# Side-chain swaps in a minibinder against bis(5'-nucleosyl)-tetraphosphatase

A lone tryptophan sits among the mostly polar residues of this largely helical site on bis(5'-nucleosyl)-tetraphosphatase (symmetrical) from Eubacteriales. The binder meets it with two helices. All structures and binding effects here are computed, and none is measured.

Target: MDIQQANELAQRSMSTKRFSHTLRVVQWAQELAEKHHVDEVKAQIAAYLHDIKKEISLQEQIKLAKEWQLSQYAAAEDHPHVLHGPLAAYWLEHEGGYKDAEVLAAIANHTLGAPGMGKLEMLIYSADLTEPHRTFPNVDKLRQSLYDNLENGTLLCVEHTLNYLRKSKRVIHPQTRLTYEDLKRRQKFADR

Starting binder: NEELRRKAESLILAIRSYRQMLEVHEEEGGMSPEERRKDRKFFLWFLRRRAKRFLKAARKALQ

Co-folded model of the target and the binder:
């Protein structure tokens, strides 16, 4: 799959409003990829495809997650808003024949992160959270931090997500905690 | 020259993305004028950056 094919698939898989978000994520991800020497083709493909399962109903997302035995989401009813990344990655691989593991991981892990995330995964997670239409307090500081240092900026993005979930009294998925702990551990080794 | 080719491809994709966003603005009736203006500024800014990088590489290749 090339960039044009990813663009066309994204456009036919979602509403015009969701596609405008996708276009902004692609542009921001491409800027970050160039700055940090990440594969710009992979960054664009992952960004185009990250939300292709976002707009199917939550009930259908839960049904598919169970049918496809996505074990890390065994309690899918408790965390329905995080399923579209893993669902998109599974569908692309098994029904779409797409086999780039790095791109698939970036799509799958864009909702929760993962321990051991590579640069592409960090980039897509963070670009989705910080695309130019996001207006939450301090988002500009996150954008600057990401531009200055991808790992550090991603740590701050995950920290923002954890703080948001705690403030809204929502259940935090264990994988998001593991993501945070991994990034903190990397920071400690870099400081030694 | 591979650097120039990559910069040209990046610019072409930025132009396509800008055109798609303008098409989205015509199709999506729920976007405010301010949201549309913000998008146009963002996409134009990235397009200009890609053009600047391409032109720099092109000038280097012509010297």
């Amino acid at each position: 799959m090339d960039i044009q094919q990813a663009n066309e698939l994204a456009q036919r898989s979602m509403s015009t409003k969701r596609f405008s978000h996708t276009l902004r994520v692609v542009q921001w991800a491409q800027e970050l990829a160039e700055k940090h020497h990440v594969d710009e083709v992979k960054a664009q493909i992952a960004a185009y495809l990250h939300d292709i399962k976002k707009e199917i109903s939550l009930q259908e997302q839960i049904k598919l997650a169970k049918e496809w035995q996505l074990s890390q989401y065994a309690a899918a009813e408790d965390h329905p808003h995080v399923l579209h990344g893993p669902l998109a990655a599974y569908w692309l691989e098994h029904e779409g024949g797409y086999k780039d593991a790095e791109v698939l991981a970036a799509i799958a892990n864009h909702t929760l992160g993962a321990p051991g995330m590579g640069k592409l995964e960090m980039l897509i997670y963070s670009a989705d959270l910080t695309e130019p239409h996001r207006t939450f307090p301090n988002v500009d500081k996150l954008r600057q931090s990401l531009y200055d240092n991808l790992e550090n900026g991603t740590l701050l993005c995950v920290e923002h997500t954890l703080n948001y979930l705690r403030k809204s009294k929502r259940v935090i998925h264990p994988q998001t905690r593991l993501t945070y702990e991994d990034l903190k551990r990397r920071q400690k080794f870099a400081d030694r | 020259n591979e650097e120039l080719r990559r910069k040209a491809e990046s610019l072409i994709l930025a132009i396509r993305s800008y055109r798609q966003m303008l098409e989205v603005h015509e199709e999506e009736g729920g976007m405010s004028p301010e949201e549309r203006r913000k998008d146009r500024k963002f996409f134009l800014w990235f397009l200009r950056r890609r053009a600047k990088r391409f032109l720099k590489a092109a000038r280097k290749a012509l010297q």

Each round modifies the best design so far, called the parent sequence.

## Round 1: F46Y

Binder F46, in helix 2, rests on target Q27 and E31. The variant is predicted to associate less readily than the parent sequence. Tyrosine hydrogen-bonds to target Q30 but leaves E31, so its hydroxyl may pull the ring out of place.

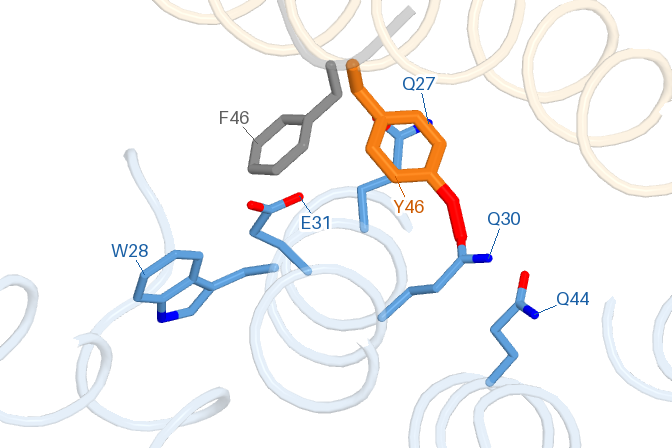
F46Y near target Q27, Q30 and E31, with the old side chain gray, the new one orange and target residues blue. Here and below, any dashes link polar atoms that lie close in one sampled model; the text follows the consensus of the predictions, so the two can differ.

## Round 2: D39E

Binder D39, in helix 2, salt-bridges target R24 and hydrogen-bonds to loop residue H133. The variant is modelled to engage far less strongly. Glutamate keeps both interactions, but binder F42 loses target W28 and binder K38 loses its bond to the P132 backbone. Perhaps the longer chain disturbs these neighbours.

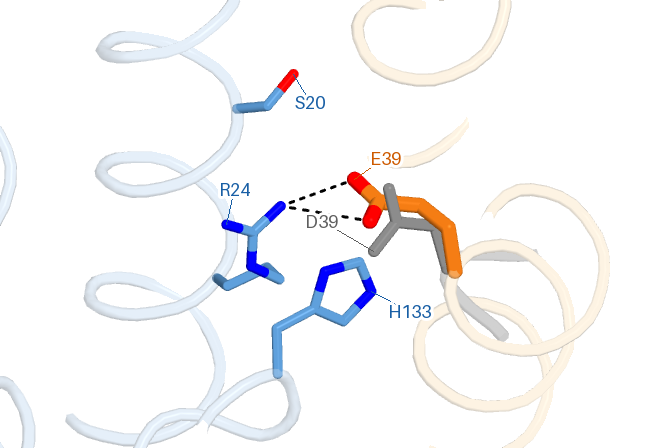
D39E with target S20, R24 and H133.

## Round 3: F42T and R49K

In helix 2, F42 lies against target Q27, W28 and P132, while R49 pairs with target E31. Predicted affinity improves greatly, and this becomes the parent sequence. T42 keeps P132 and hydrogen-bonds to H133, and K49 retains the salt bridge. A small polar residue may suit the target loop better, though neither swap is tested alone.

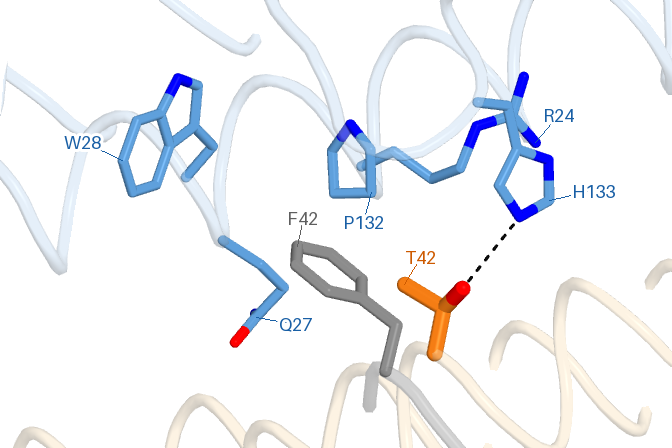
F42T with target Q27, W28, P132 and H133.

## Round 4: R6Y and M31D

Binder R6, in helix 1, pairs with target E40, and loop residue M31 touches target T16, K17 and S20. The computed call is much worse. Y6 only hydrogen-bonds and packs with E40, while D31 bonds to S20 and pairs with R24. These gains may not repay the lost charge pair and methionine packing.

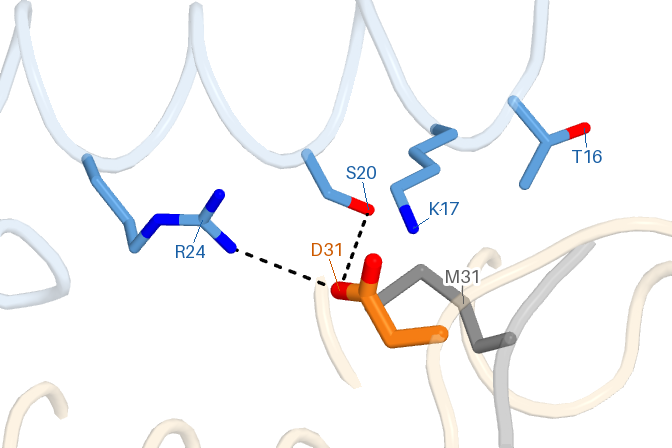
M31D with target T16, K17, S20 and R24.

## Round 5: R50Q

Binder R50, in helix 2, hydrogen-bonds to target Q27, leans on Q30 and salt-bridges E31. Basically, the swap reduces predicted binding. Glutamine merely grazes target E31 and E34, probably lacking the reach and charge for arginine's several jobs.

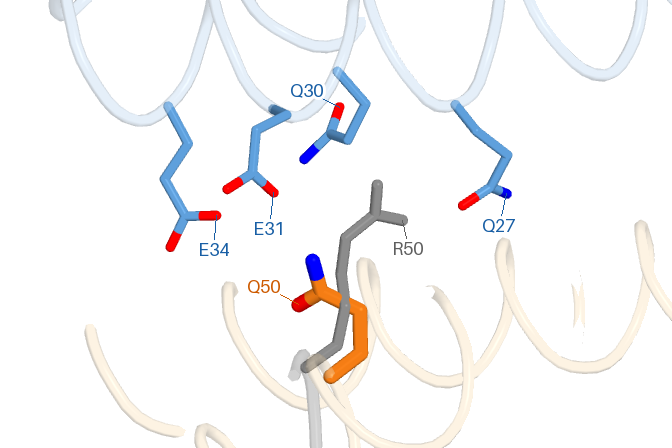
R50Q with target Q27, Q30, E31 and E34.

## Round 6: D39V and F43R

Binder D39 pairs with target R24, while F43, a turn along, covers target L23, R24 and Q27. The variant is expected to associate far less readily. It has no reliable pose, so contacts cannot explain why. Removing an acid and adding a positive charge near R24 could both hurt.

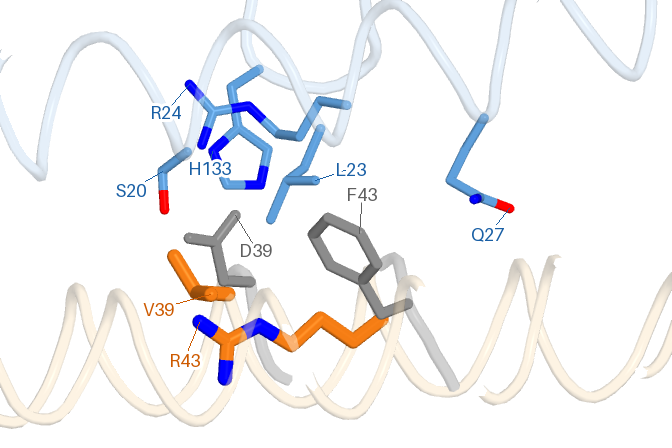
F43R and D39V laid onto the earlier design's pose, with target L23, R24, Q27 and H133.

## Round 7: L13A and F46M

Binder L13, in helix 1, nestles against target V26, Q30 and Q44, and F46 spans target Q27, E31 and P132. Modelled engagement is weaker than the parent's. A13 makes only a backbone hydrogen bond to Q27, and M46 touches only Q27. Reduced packing at either position could be responsible.

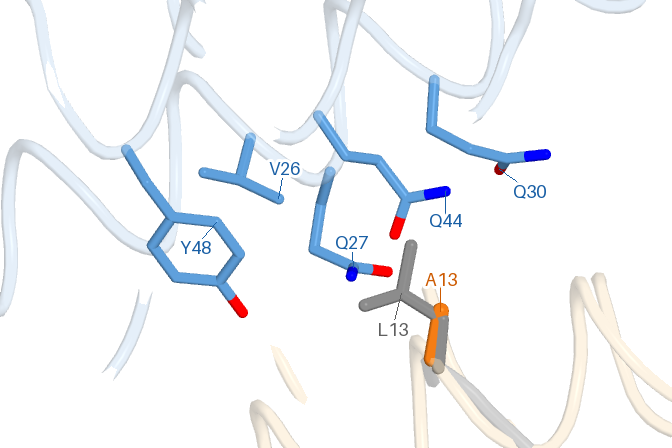
L13A with target V26, Q27, Q30 and Q44.

## Round 8: H25A

Binder H25, in helix 1, just brushes target S20. Predicted affinity is compromised. Alanine has no lasting contact, and binder S10 loses its hydrogen bond to target E34. The histidine's faint contact hardly explains the drop.

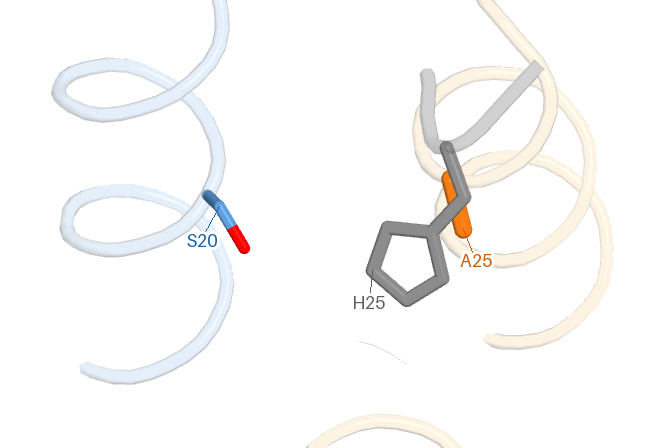
H25A beside target S20.

## Round 9: K38A and K49S

In helix 2, K38 leans on target H133 and K49 pairs with target E31. The prediction comes out far worse. A38 makes a backbone hydrogen bond to H133, but S49 holds nothing steadily. The missing salt bridge is a plausible cause, though K38A may contribute.

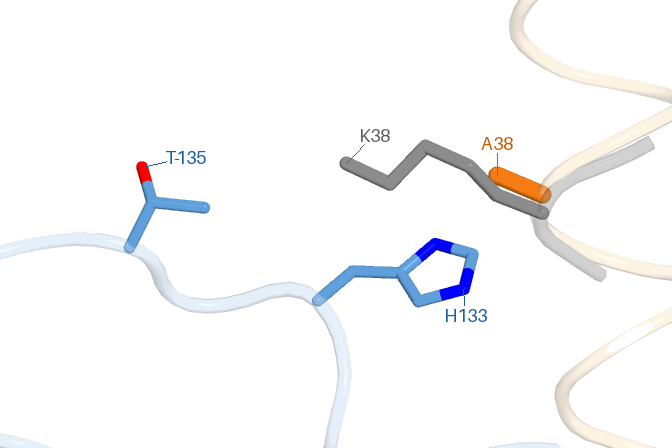
K38A with target H133 and T135.

## Round 10: F43M

Binder F43 sits over target L23, R24 and Q27. This swap leaves predicted binding about as it was, and the parent sequence stays. Methionine still reaches L23 and Q27, suggesting an aromatic ring is optional here.

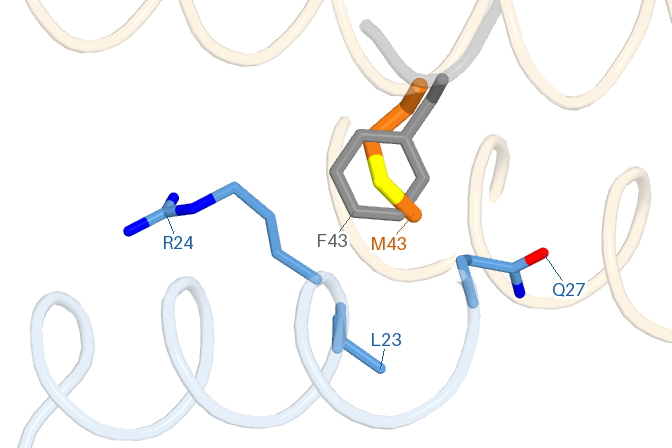
F43M with target L23, R24 and Q27.

## Round 11: E27R and D39E

Binder E27, in helix 1, hydrogen-bonds to target T16, and D39 contacts target R24 and H133. The variant is predicted to associate about as readily as the parent, which is retained. R27 finds no stable partner, while E39 keeps both of aspartate's. The swaps could be neutral or cancel out.

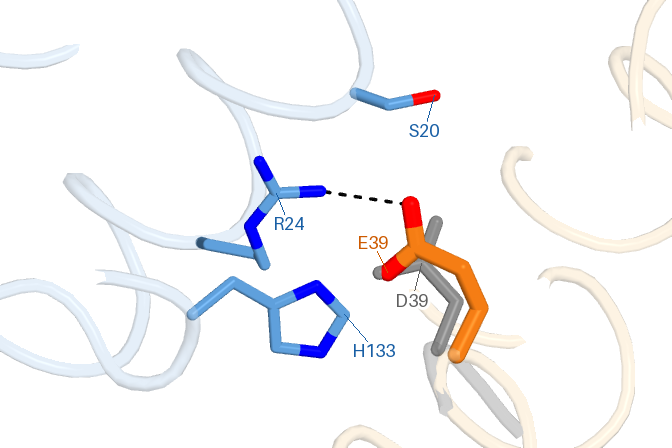
D39E with target S20, R24 and H133.

## Round 12: Q20N and D39E

Binder Q20, in helix 1, hydrogen-bonds to target N7 and Q11 and lies against F19 and L23. Binder D39 pairs with target R24. Computed engagement is much weaker. E39 keeps the salt bridge, but N20 loses Q11. Since the previous round tolerates D39E, suspicion falls on the shorter amide, without proof.

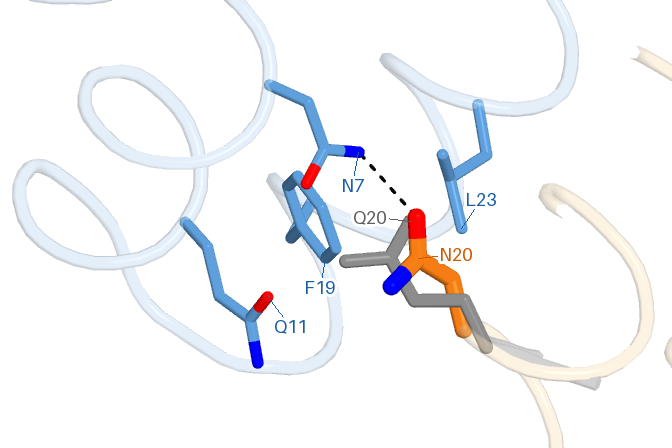
Q20N with target N7, Q11, F19 and L23.

## Round 13: F43L

Again the starting point is binder F43 against target L23, R24 and Q27. Predicted affinity is essentially unaltered, so the swap is not kept. Leucine only skims R24 and Q27, implying that close packing here adds little.

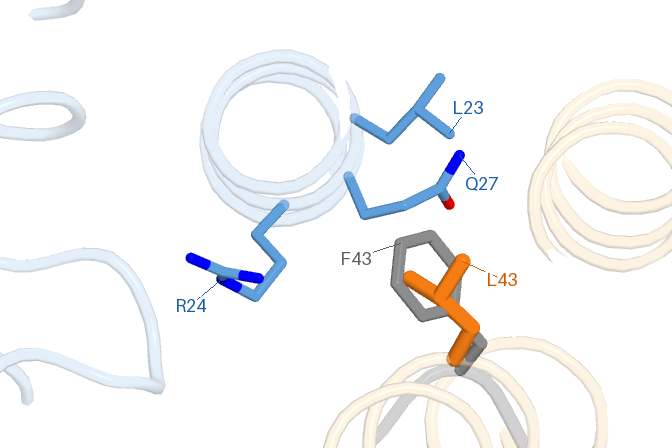
F43L with target L23, R24 and Q27.

## Round 14: D39E

Binder D39 salt-bridges target R24 and rests on H133. The modelled verdict is better, making this the new parent sequence. E39 keeps both contacts, while binder M21 gains target S20 and L23, and L13 gains a backbone bond to target Q27.

The same swap fares badly in round 2, before F42T and R49K. Perhaps the smaller T42 leaves room for glutamate, although E39's own contacts do not explain the reversal.

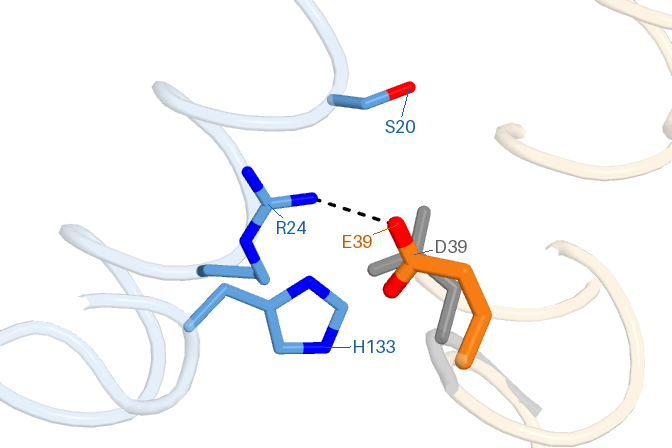
D39E with target S20, R24 and H133.

## Round 15: K7Y and H25Y

In helix 1, K7 pairs with target E34, and H25 now touches target T16 and hydrogen-bonds to S20. Together, the swaps sharply reduce predicted binding. Neither tyrosine makes a persistent contact, so both polar anchors are lost, and either could matter.

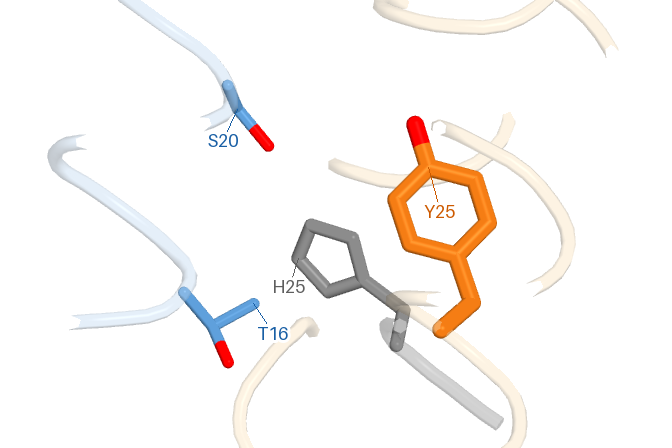
H25Y with target T16 and S20.

## Round 16: Q20H and F43T

Binder Q20 bonds to target N7 and Q11 and touches F19, while F43 rests on target Q27. The variant is predicted to associate much less readily, and its pose is too uncertain to read. Histidine may fail to mimic glutamine's two bonds, or threonine may be too small or polar.

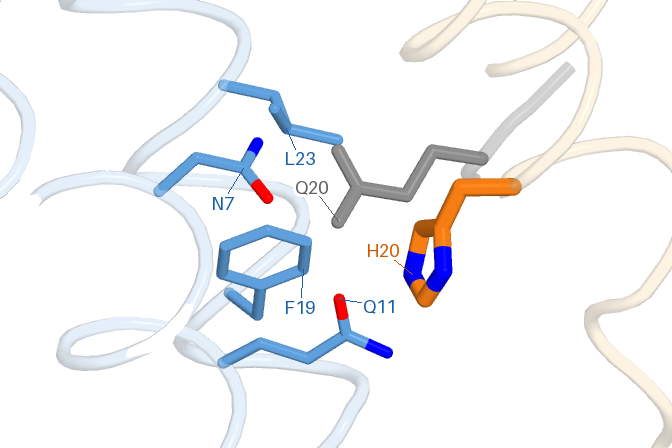
Q20H with target N7, Q11, F19 and L23.

## Round 17: R53E

Binder R53, in helix 2, salt-bridges both target E31 and E34. The variant is expected to engage less strongly than the parent. E53 puts a negative charge beside E34, probably turning attraction into repulsion.

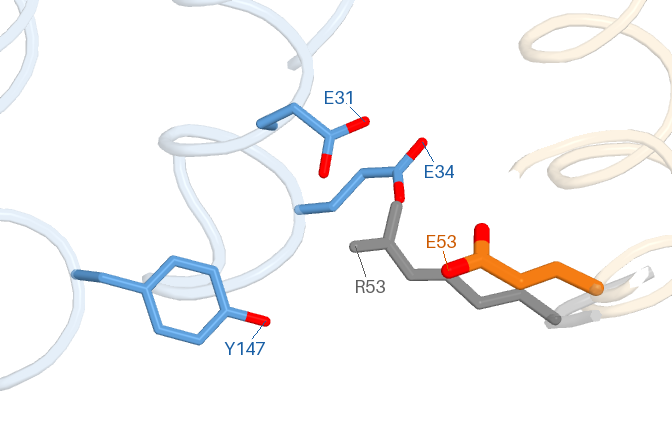
R53E with target E31, E34 and Y147.

## The resulting design

The best design comes from round 14 and carries D39E, F42T and R49K. It has a confidently modelled interface and is predicted to bind far better than the start.

Final binder: NEELRRKAESLILAIRSYRQMLEVHEEEGGMSPEERRKERKTFLWFLRKRAKRFLKAARKALQ

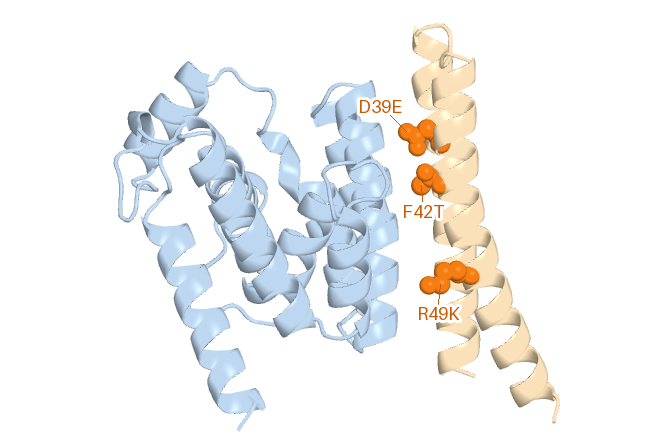
The whole final complex, target pale blue and binder pale orange, with side chains that differ from the start as orange spheres.

## What this target wants

The predictions favor long, positive side chains facing target E31, E34 and E40, supplied by binder R6, K7, K49, R50 and R53. The evidence is clearest at 50 and 53, where single swaps to a neutral or acidic residue hurt.

Target R24 appears to want an acid at binder 39. Glutamate is favored once T42 and K49 are present, with T42 meeting target P132 and H133. The models also favor phenylalanine at binder 46, over target Q27, W28 and E31, and histidine at 25, near target T16 and S20. Paired swaps tentatively support keeping binder Q20 for target N7 and Q11, and L13 for target V26. Binder 43 accepts phenylalanine, methionine or leucine.

The predictions argue against acids beside the target's glutamates, tyrosine at binder 46, and trimming side chains that span several partners. An extra hydrogen bond does not guarantee a gain, and a swap can fare differently once the sequence around it changes.